User: The target is the bacterial addiction module toxin RelE: MPLHIVRKLQAWIDDVEDVGLSEVRKIPGYHDEPLKGNRTGQRSIRLSKAYRAIYIIDQEGTIEIVKLLEISKHGY

The starting nanobody, numbered sequentially like the target, is: EVQLLESGGGEVQPGGSLRLSCAASGFTFSIALMSWYRQAPGKQREWVSIIDSDGSAYYAESVKGRFTISRDNAKNTLYLQMSSLRAEDTAVYYCARIALELSSGSPSGISYWGQGTLVTVKP

Folding the sequences together gives this model.
Amino acid sequence: MPLHIVRKLQAWIDDVEDVGLSEVRKIPGYHDEPLKGNRTGQRSIRLSKAYRAIYIIDQEGTIEIVKLLEISKHGY
Amino acid sequence: EVQLLESGGGEVQPGGSLRLSCAASGFTFSIALMSWYRQAPGKQREWVSIIDSDGSAYYAESVKGRFTISRDNAKNTLYLQMSSLRAEDTAVYYCARIALELSSGSPSGISYWGQGTLVTVKP
């Protein structure tokens, strides 16, 4: 995995800490989207053309990064 | 309270192997994205490996093919199997949880670090 993906994830976390999740969700480049089906209650953010991260917010208000997805060929 | 406790460091010859462990408590380990970082003397802490809740593992290029990250969710334990060790792998190794507590005011995206375990590869 390229180092810039780890750095991008850290940058997203720093942005959320600085301005809050509601403001970061307004940033179009992150493509923050709710998930459906067996991942209902989880959200996805775009780290690059090839990578997404999946996160949740637990009952105590902690943002937990639960999965990294590599999107082969087509960015899905 | 979140706690991360690394162990398994020591001195080894070049080409040797070590297995690091990280005992975790105070959070739901099974869903967490867990990672290893390292810091050599006089250098900044650098990323080594990440494993997600589904067991998908990713590595820095410098350790790919030599290190294996794994997790045991039943024991709340993260592992790093290191092989083909080189002098450049000498560092303090840290276990880390990648999370953000919205109410804490923490300045980083990695909420907790362990105290570290020293790995020394002899010249």

All structures and binding outcomes here are predictions, with no measurements behind them.

How is the thermodynamic favourability of binding affected by giving the binder valine in place of Leu33, glutamate in place of Asp52 and asparagine in place of Leu102?

Expert: It is predicted to fall sharply, so the start remains the running best. Originally, Leu33 rests on target Ile65 and Leu68, Asp52 forms a salt bridge with target Lys67, and Leu102 covers target Ile63. The mutant cannot be placed reliably. Disturbing these strand contacts together may be too much, but no single change can be blamed.

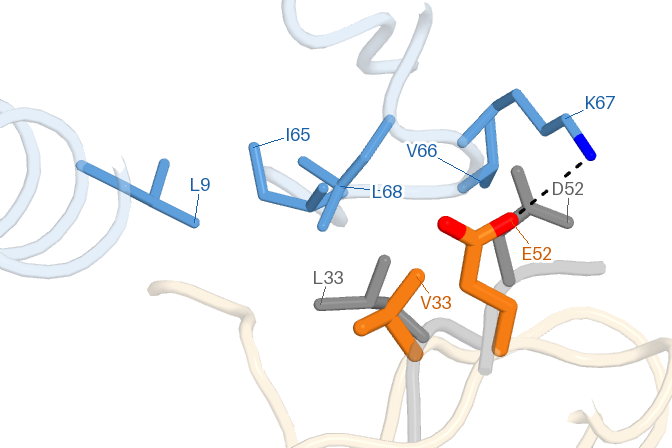
Valine in place of Leu33 and glutamate in place of Asp52 near target Ile65, Lys67 and Leu68, with old side chains gray, new ones orange and target residues blue. In every panel, a dashed line is a polar contact in that particular model; some don't hold up in repeat predictions, and the text doesn't count them.

User: Does phenylalanine in place of Tyr58 reduce the binder's affinity?

Expert: No, it raises predicted affinity, and this becomes the running best. Removing the hydroxyl costs a hydrogen bond to the backbone of target Leu68, but the ring still lies against target Met1 and Leu68 and adds Tyr51. Binder Tyr59 also gains a backbone hydrogen bond with Met1. This largely nonpolar patch seems to suit a plain aromatic ring.

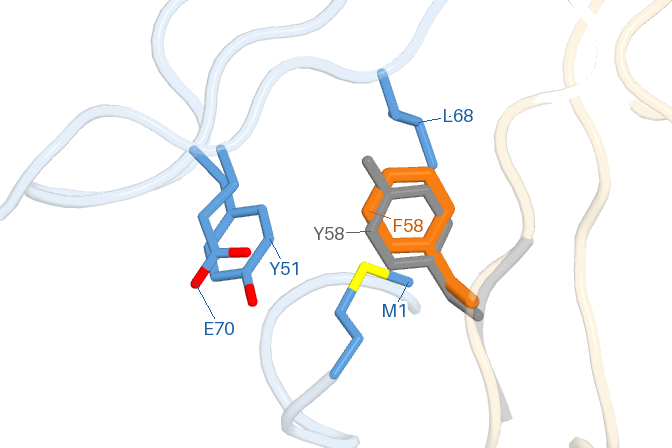
Phenylalanine in place of Tyr58, beside target Met1, Tyr51 and Leu68.

User: Is binding preserved, improved or reduced with valine in place of Ile110?

Expert: Reduced, in the model, so isoleucine stays. Ile110 sits against Gln10 on the target's helix, whereas valine, one carbon smaller, only grazes target Ile13. The lost packing may outweigh a new hydrogen bond from the backbone of binder Gly109 to target Glu17.

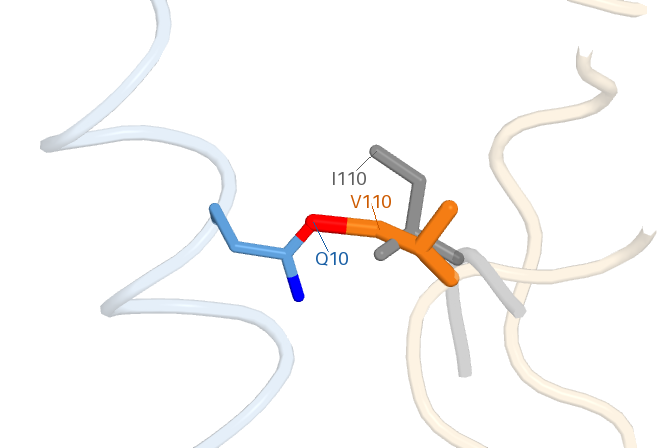
Valine in place of Ile110, with target Gln10.

User: How does favourability respond to tryptophan in place of Asp52, alanine in place of Leu100, lysine in place of Ser108 and glutamine in place of Ile110?

Expert: Computed favourability drops steeply, and nothing is kept. Tryptophan spreads across more surface but forfeits the salt bridge to target Lys67 and the hydrogen bond to Leu68, while binder Leu33 loses its backbone pairing with target Ile65. Alanine and glutamine give up packing on target Glu17 and Gln10, respectively. Lysine's new salt bridge to target Asp18 apparently cannot compensate.

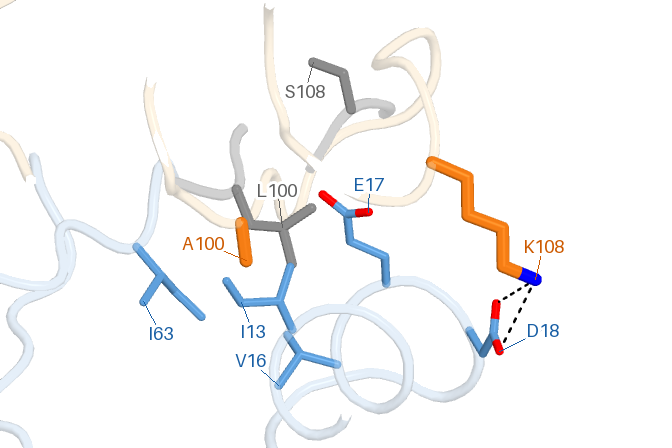
Alanine in place of Leu100 and lysine in place of Ser108, near target Val16, Glu17, Asp18 and Ile63.

User: Is affinity lowered by valine in place of Ser53, asparagine in place of Ala99 and lysine in place of Ile110?

Expert: Yes, predicted affinity is far lower, and the running best stands. There, Ser53 hydrogen-bonds to the backbone of target Val66, Ala99 skims target Thr62 through Glu64, and Ile110 meets target Gln10. The mutant has no dependable pose, so contacts cannot show which change does the harm.

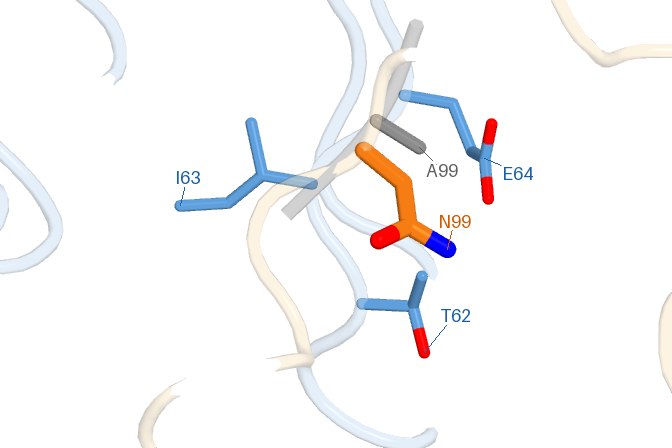
Asparagine in place of Ala99, alongside target Thr62, Ile63 and Glu64.

User: Does binding hold, improve or weaken with valine in place of both Ala99 and Leu100?

Expert: It is predicted to improve, and both valines carry forward. Leu100 touches target Val16, Glu17 and Ile63. Val100 nestles among target Trp12, Ile13, Val16 and Ile63, though its backbone bond to Ile63 is gone. Position 99 makes only light contact either way. A better fit in the hydrophobic groove between helix and strand is plausible, but neither change is tested alone.

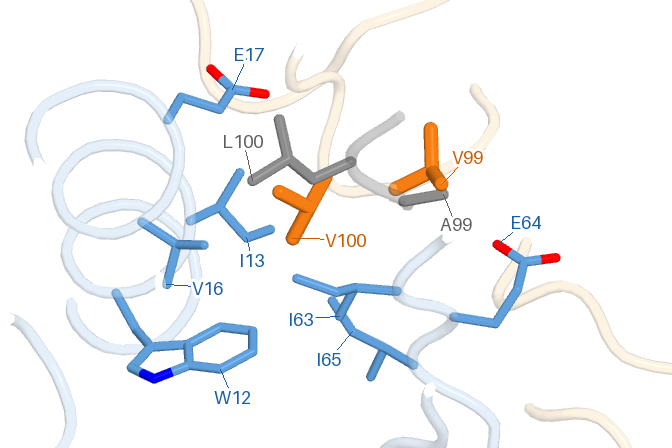
Valine in place of Ala99 and Leu100, with target Trp12, Ile13, Val16 and Ile63.

User: What happens to favourability with asparagine in place of Glu101, glycine in place of Pro107 and valine in place of Ile110?

Expert: It goes up in the prediction, making this the running best. Position 101 keeps its backbone bond to target Glu17, and Gly107 brushes target Asp14, Glu17 and Asp18, where proline has no lasting contact. Less negative charge and more flexibility may help beside this acidic helix. Val110, unfavourable alone earlier, comes along; by now either residue there scarcely reaches target Gln10.

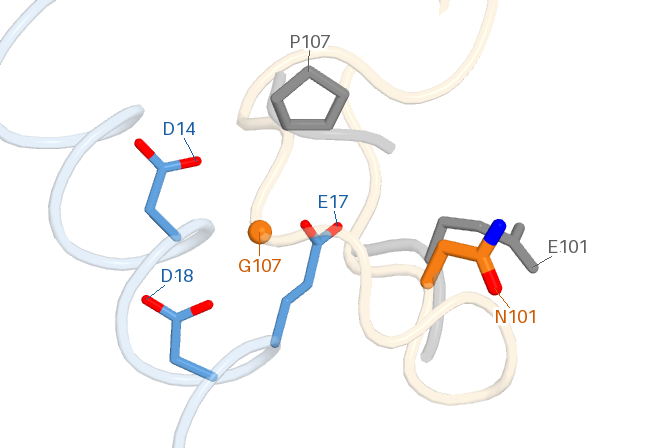
Asparagine in place of Glu101 and glycine in place of Pro107, near target Asp14, Glu17 and Asp18.

User: Does affinity fall with arginine in place of Ser53, isoleucine in place of Val100, asparagine in place of Gly107 and histidine in place of Gly109?

Expert: Yes, modelled affinity falls a long way, and the mutant is dropped. Arginine adds packing on target Val66, and asparagine and histidine on target Glu17. However, position 100 loses target Trp12, and position 109 its backbone bond to target Asp14. The glycines may permit a loop shape that larger residues hinder.

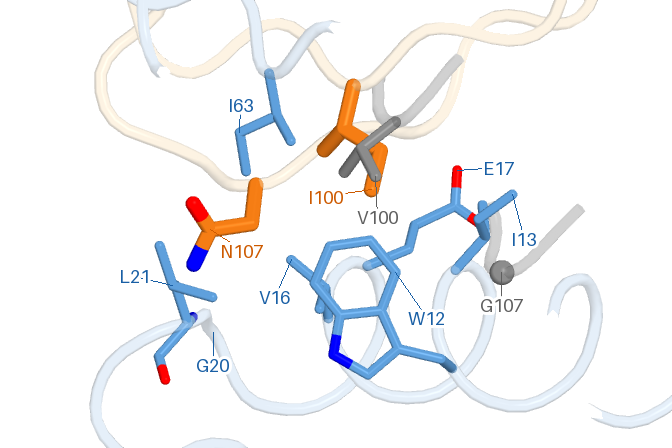
Isoleucine in place of Val100 and asparagine in place of Gly107, with target Trp12, Ile13, Glu17 and Ile63.

User: Is binding preserved, improved or reduced with tyrosine in place of Phe58, glycine in place of Val100, glutamate in place of Asn101 and isoleucine in place of Val110?

Expert: Reduced, as computed, leaving the running best unchanged. The three reversions add contacts, with target Leu68, Thr62 and Gln10. Glycine pairs with the backbone of target Ile63 but has no side chain to fill the groove valine occupies, which may contribute to the loss.

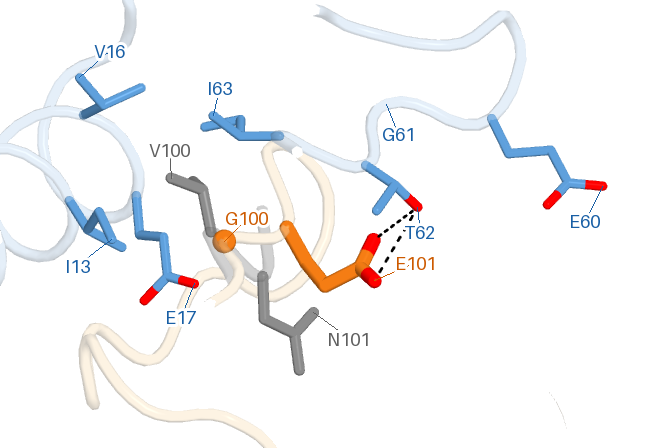
Glycine in place of Val100 and glutamate in place of Asn101, near target Val16, Glu17, Thr62 and Ile63.

User: How does serine in place of Asp54 affect favourability?

Expert: Predicted favourability is about the same, and the change is not adopted. Asp54's salt bridges to target Arg39 and Lys67 vanish, and serine makes no stable contact. Lys67 also loses its salt bridge with binder Asp52 and its hydrogen bond with binder Ser56. These links seem to add little overall, perhaps because water competes for them.

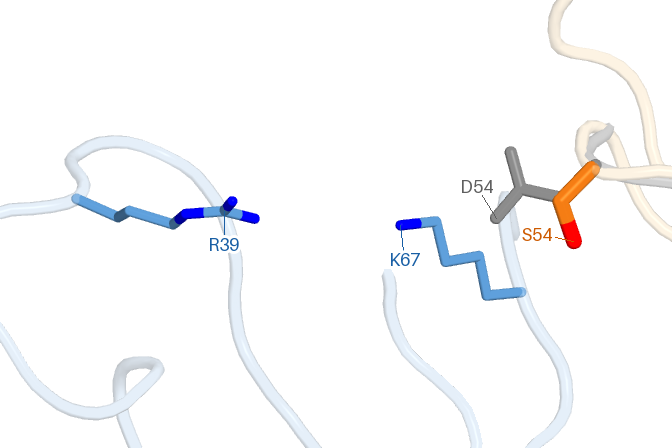
Serine in place of Asp54, with target Arg39 and Lys67.

User: Does that same change reduce affinity when joined by alanine in place of Val99, aspartate in place of Ser103 and lysine in place of Ser108?

Expert: Yes, a large reduction is predicted, so none is retained. The same links to target Lys67 disappear, and position 108 loses its backbone bond to target Glu17. Position 99 still touches only lightly, and 103 makes no persistent contact either way. Since Ser54 alone is roughly neutral, the other changes or their combination probably account for the drop.

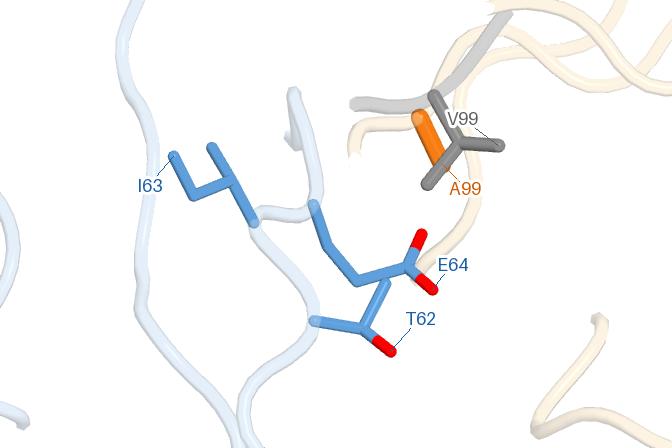
Alanine in place of Val99, beside target Thr62, Ile63 and Glu64.

User: Is binding maintained, strengthened or weakened by leucine in place of Phe58, threonine in place of Asn101 and glycine in place of Ser106?

Expert: Weakened, according to the model, and the running best holds. Leucine keeps target Tyr51 but trades Met1 and Leu68 for Pro2 and Ile5. Position 101 loses its backbone bond to target Glu17, and 106 its faint touch there. Leucine may span the patch less well than a ring, though its effect is not isolated.

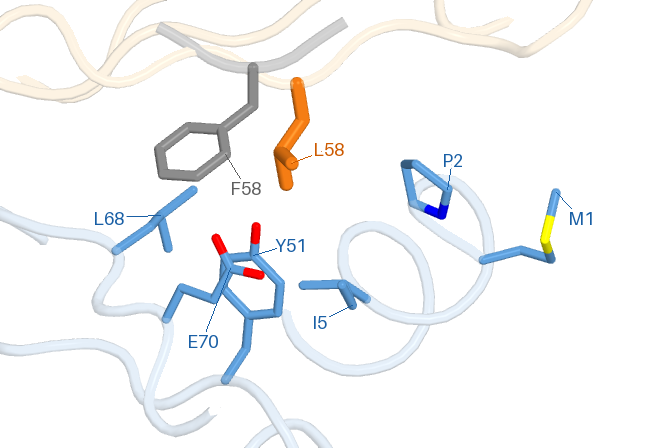
Leucine in place of Phe58, among target Met1, Pro2, Ile5, Tyr51 and Leu68.

User: Which way does favourability move with isoleucine in place of Leu33, arginine in place of Ser56, isoleucine in place of Val100 and lysine in place of Gly109?

Expert: It is computed to go far down, so these are discarded. Both isoleucines keep their predecessors' packing partners, while arginine and lysine form salt bridges with target Glu70 and Asp14, respectively. Yet the binder shifts, and its Trp47 and Ile50 lose target Met1 and Leu68. The new charge pairs may come at the expense of overall fit.

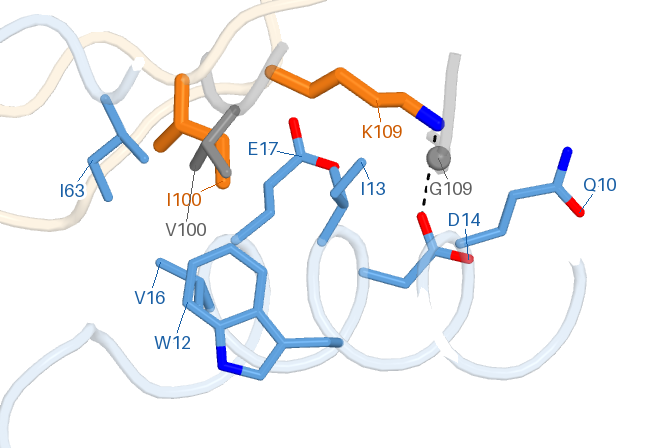
Isoleucine in place of Val100 and lysine in place of Gly109, near target Trp12, Ile13, Asp14 and Glu17.

User: Is affinity reduced by methionine in place of Ser53, serine in place of Asp54, proline in place of Leu102 and glycine in place of Ser111?

Expert: No, expected affinity rises, and all four enter the running best. Methionine keeps the backbone pairing with target Val66 and lays its flexible, nonpolar side chain over Val66 and Lys67. Ser54 again sheds the salt bridges, proline gives up packing on target Val16 and Ile63, and glycine loses a glancing contact with target Glu17. Binder Ser104 now hydrogen-bonds to Glu17. The new contacts may outweigh the losses, but credit belongs to the set.

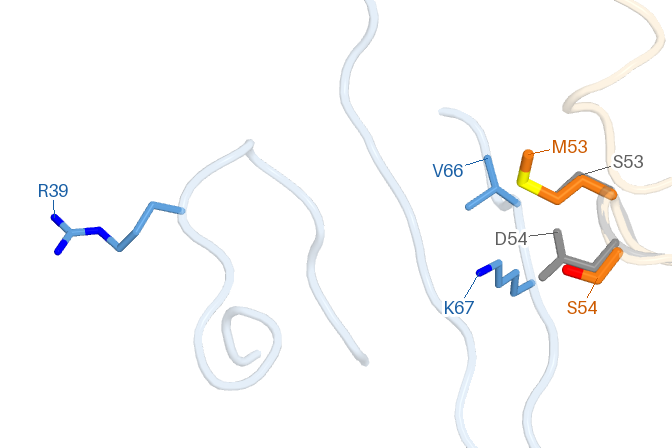
Methionine in place of Ser53 and serine in place of Asp54, with target Arg39, Val66 and Lys67.

User: Is binding preserved, improved or reduced with serine in place of Asp52?

Expert: Greatly reduced, in the prediction, so aspartate stays. Asp52 leans on target Lys67 and hydrogen-bonds to the backbone of target Leu68; with serine, no convincing pose emerges. The salt bridge is already absent in the running best, which suggests that aspartate's reach and hydrogen-bond geometry are what matter.

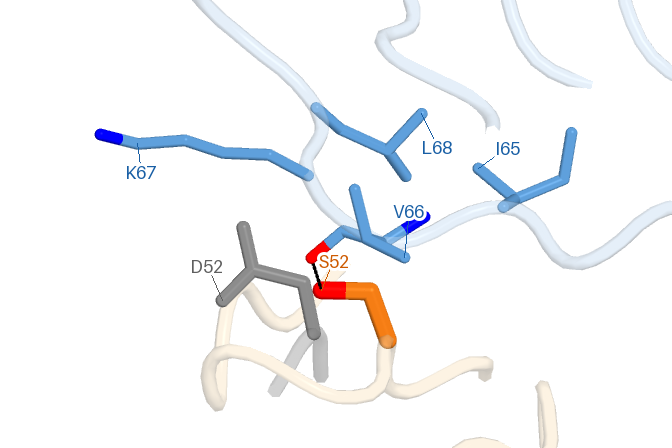
Serine in place of Asp52, alongside target Ile65 through Leu68.

User: How is favourability affected by arginine in place of Asp52, glutamate in place of Arg97 and histidine in place of Val100?

Expert: Predicted favourability plunges, and the running best stays. The mutant's placement is uncertain, so explanations rest on the old contacts. Arginine removes the aspartate that bonds to target Leu68, glutamate could repel Arg97's salt-bridge partner, target Glu64, and histidine brings polar bulk to valine's hydrophobic groove. Any of these could contribute.

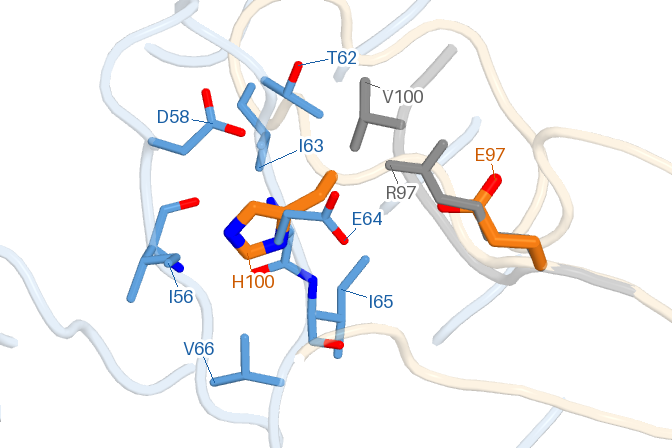
Histidine in place of Val100 and glutamate in place of Arg97, laid onto the earlier design's pose near target Ile63, Glu64 and Ile65.

User: Which design is best overall?

Expert: The mutant that introduces Met53, Ser54, Pro102 and Gly111, while inheriting Phe58, Val99, Val100, Asn101, Gly107 and Val110. It is predicted to bind far better than the start, with a confidently modelled interface.

Its sequence is: EVQLLESGGGEVQPGGSLRLSCAASGFTFSIALMSWYRQAPGKQREWVSIIDMSGSAFYAESVKGRFTISRDNAKNTLYLQMSSLRAEDTAVYYCARIVVNPSSGSGSGVGYWGQGTLVTVKP

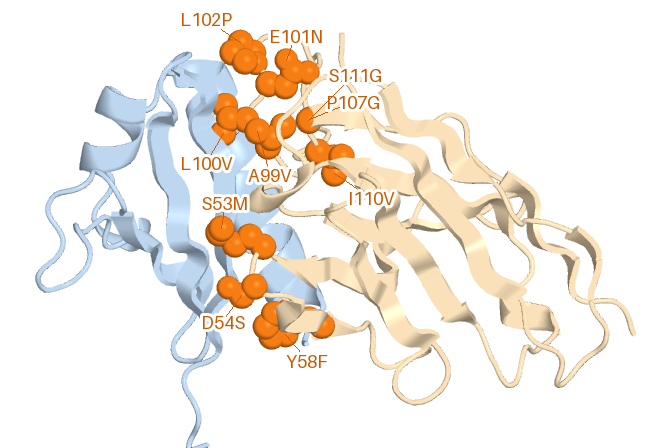
The whole final complex, with the target pale blue, the binder pale orange and side chains that differ from the start as orange spheres.

User: What does this target want from a binder?

Expert: The predictions favour nonpolar packing supported by backbone hydrogen bonds. Along the target's strand, binder Leu33 covers Ile65 and Leu68, binder Met53 pairs with Val66, and binder Arg97 meets Glu64. Single changes give the clearest support for aspartate at binder position 52, bonded to target Leu68, and phenylalanine at 58, against target Met1, Tyr51 and Leu68. The binder's framework Trp47 covers target Met1, Leu3 and Val6.

Combined changes suggest a compact valine at binder position 100 for the groove, and glycines at 107 and 109 in a loop that hydrogen-bonds to target Asp14 and Glu17. The predictions disfavour replacing Asp52, and mutants that empty or crowd the groove or put bulky residues at those glycines. Extra salt bridges offer no assured gain: those of binder Asp54 are dispensable, and new ones rescue none of the mutants carrying them.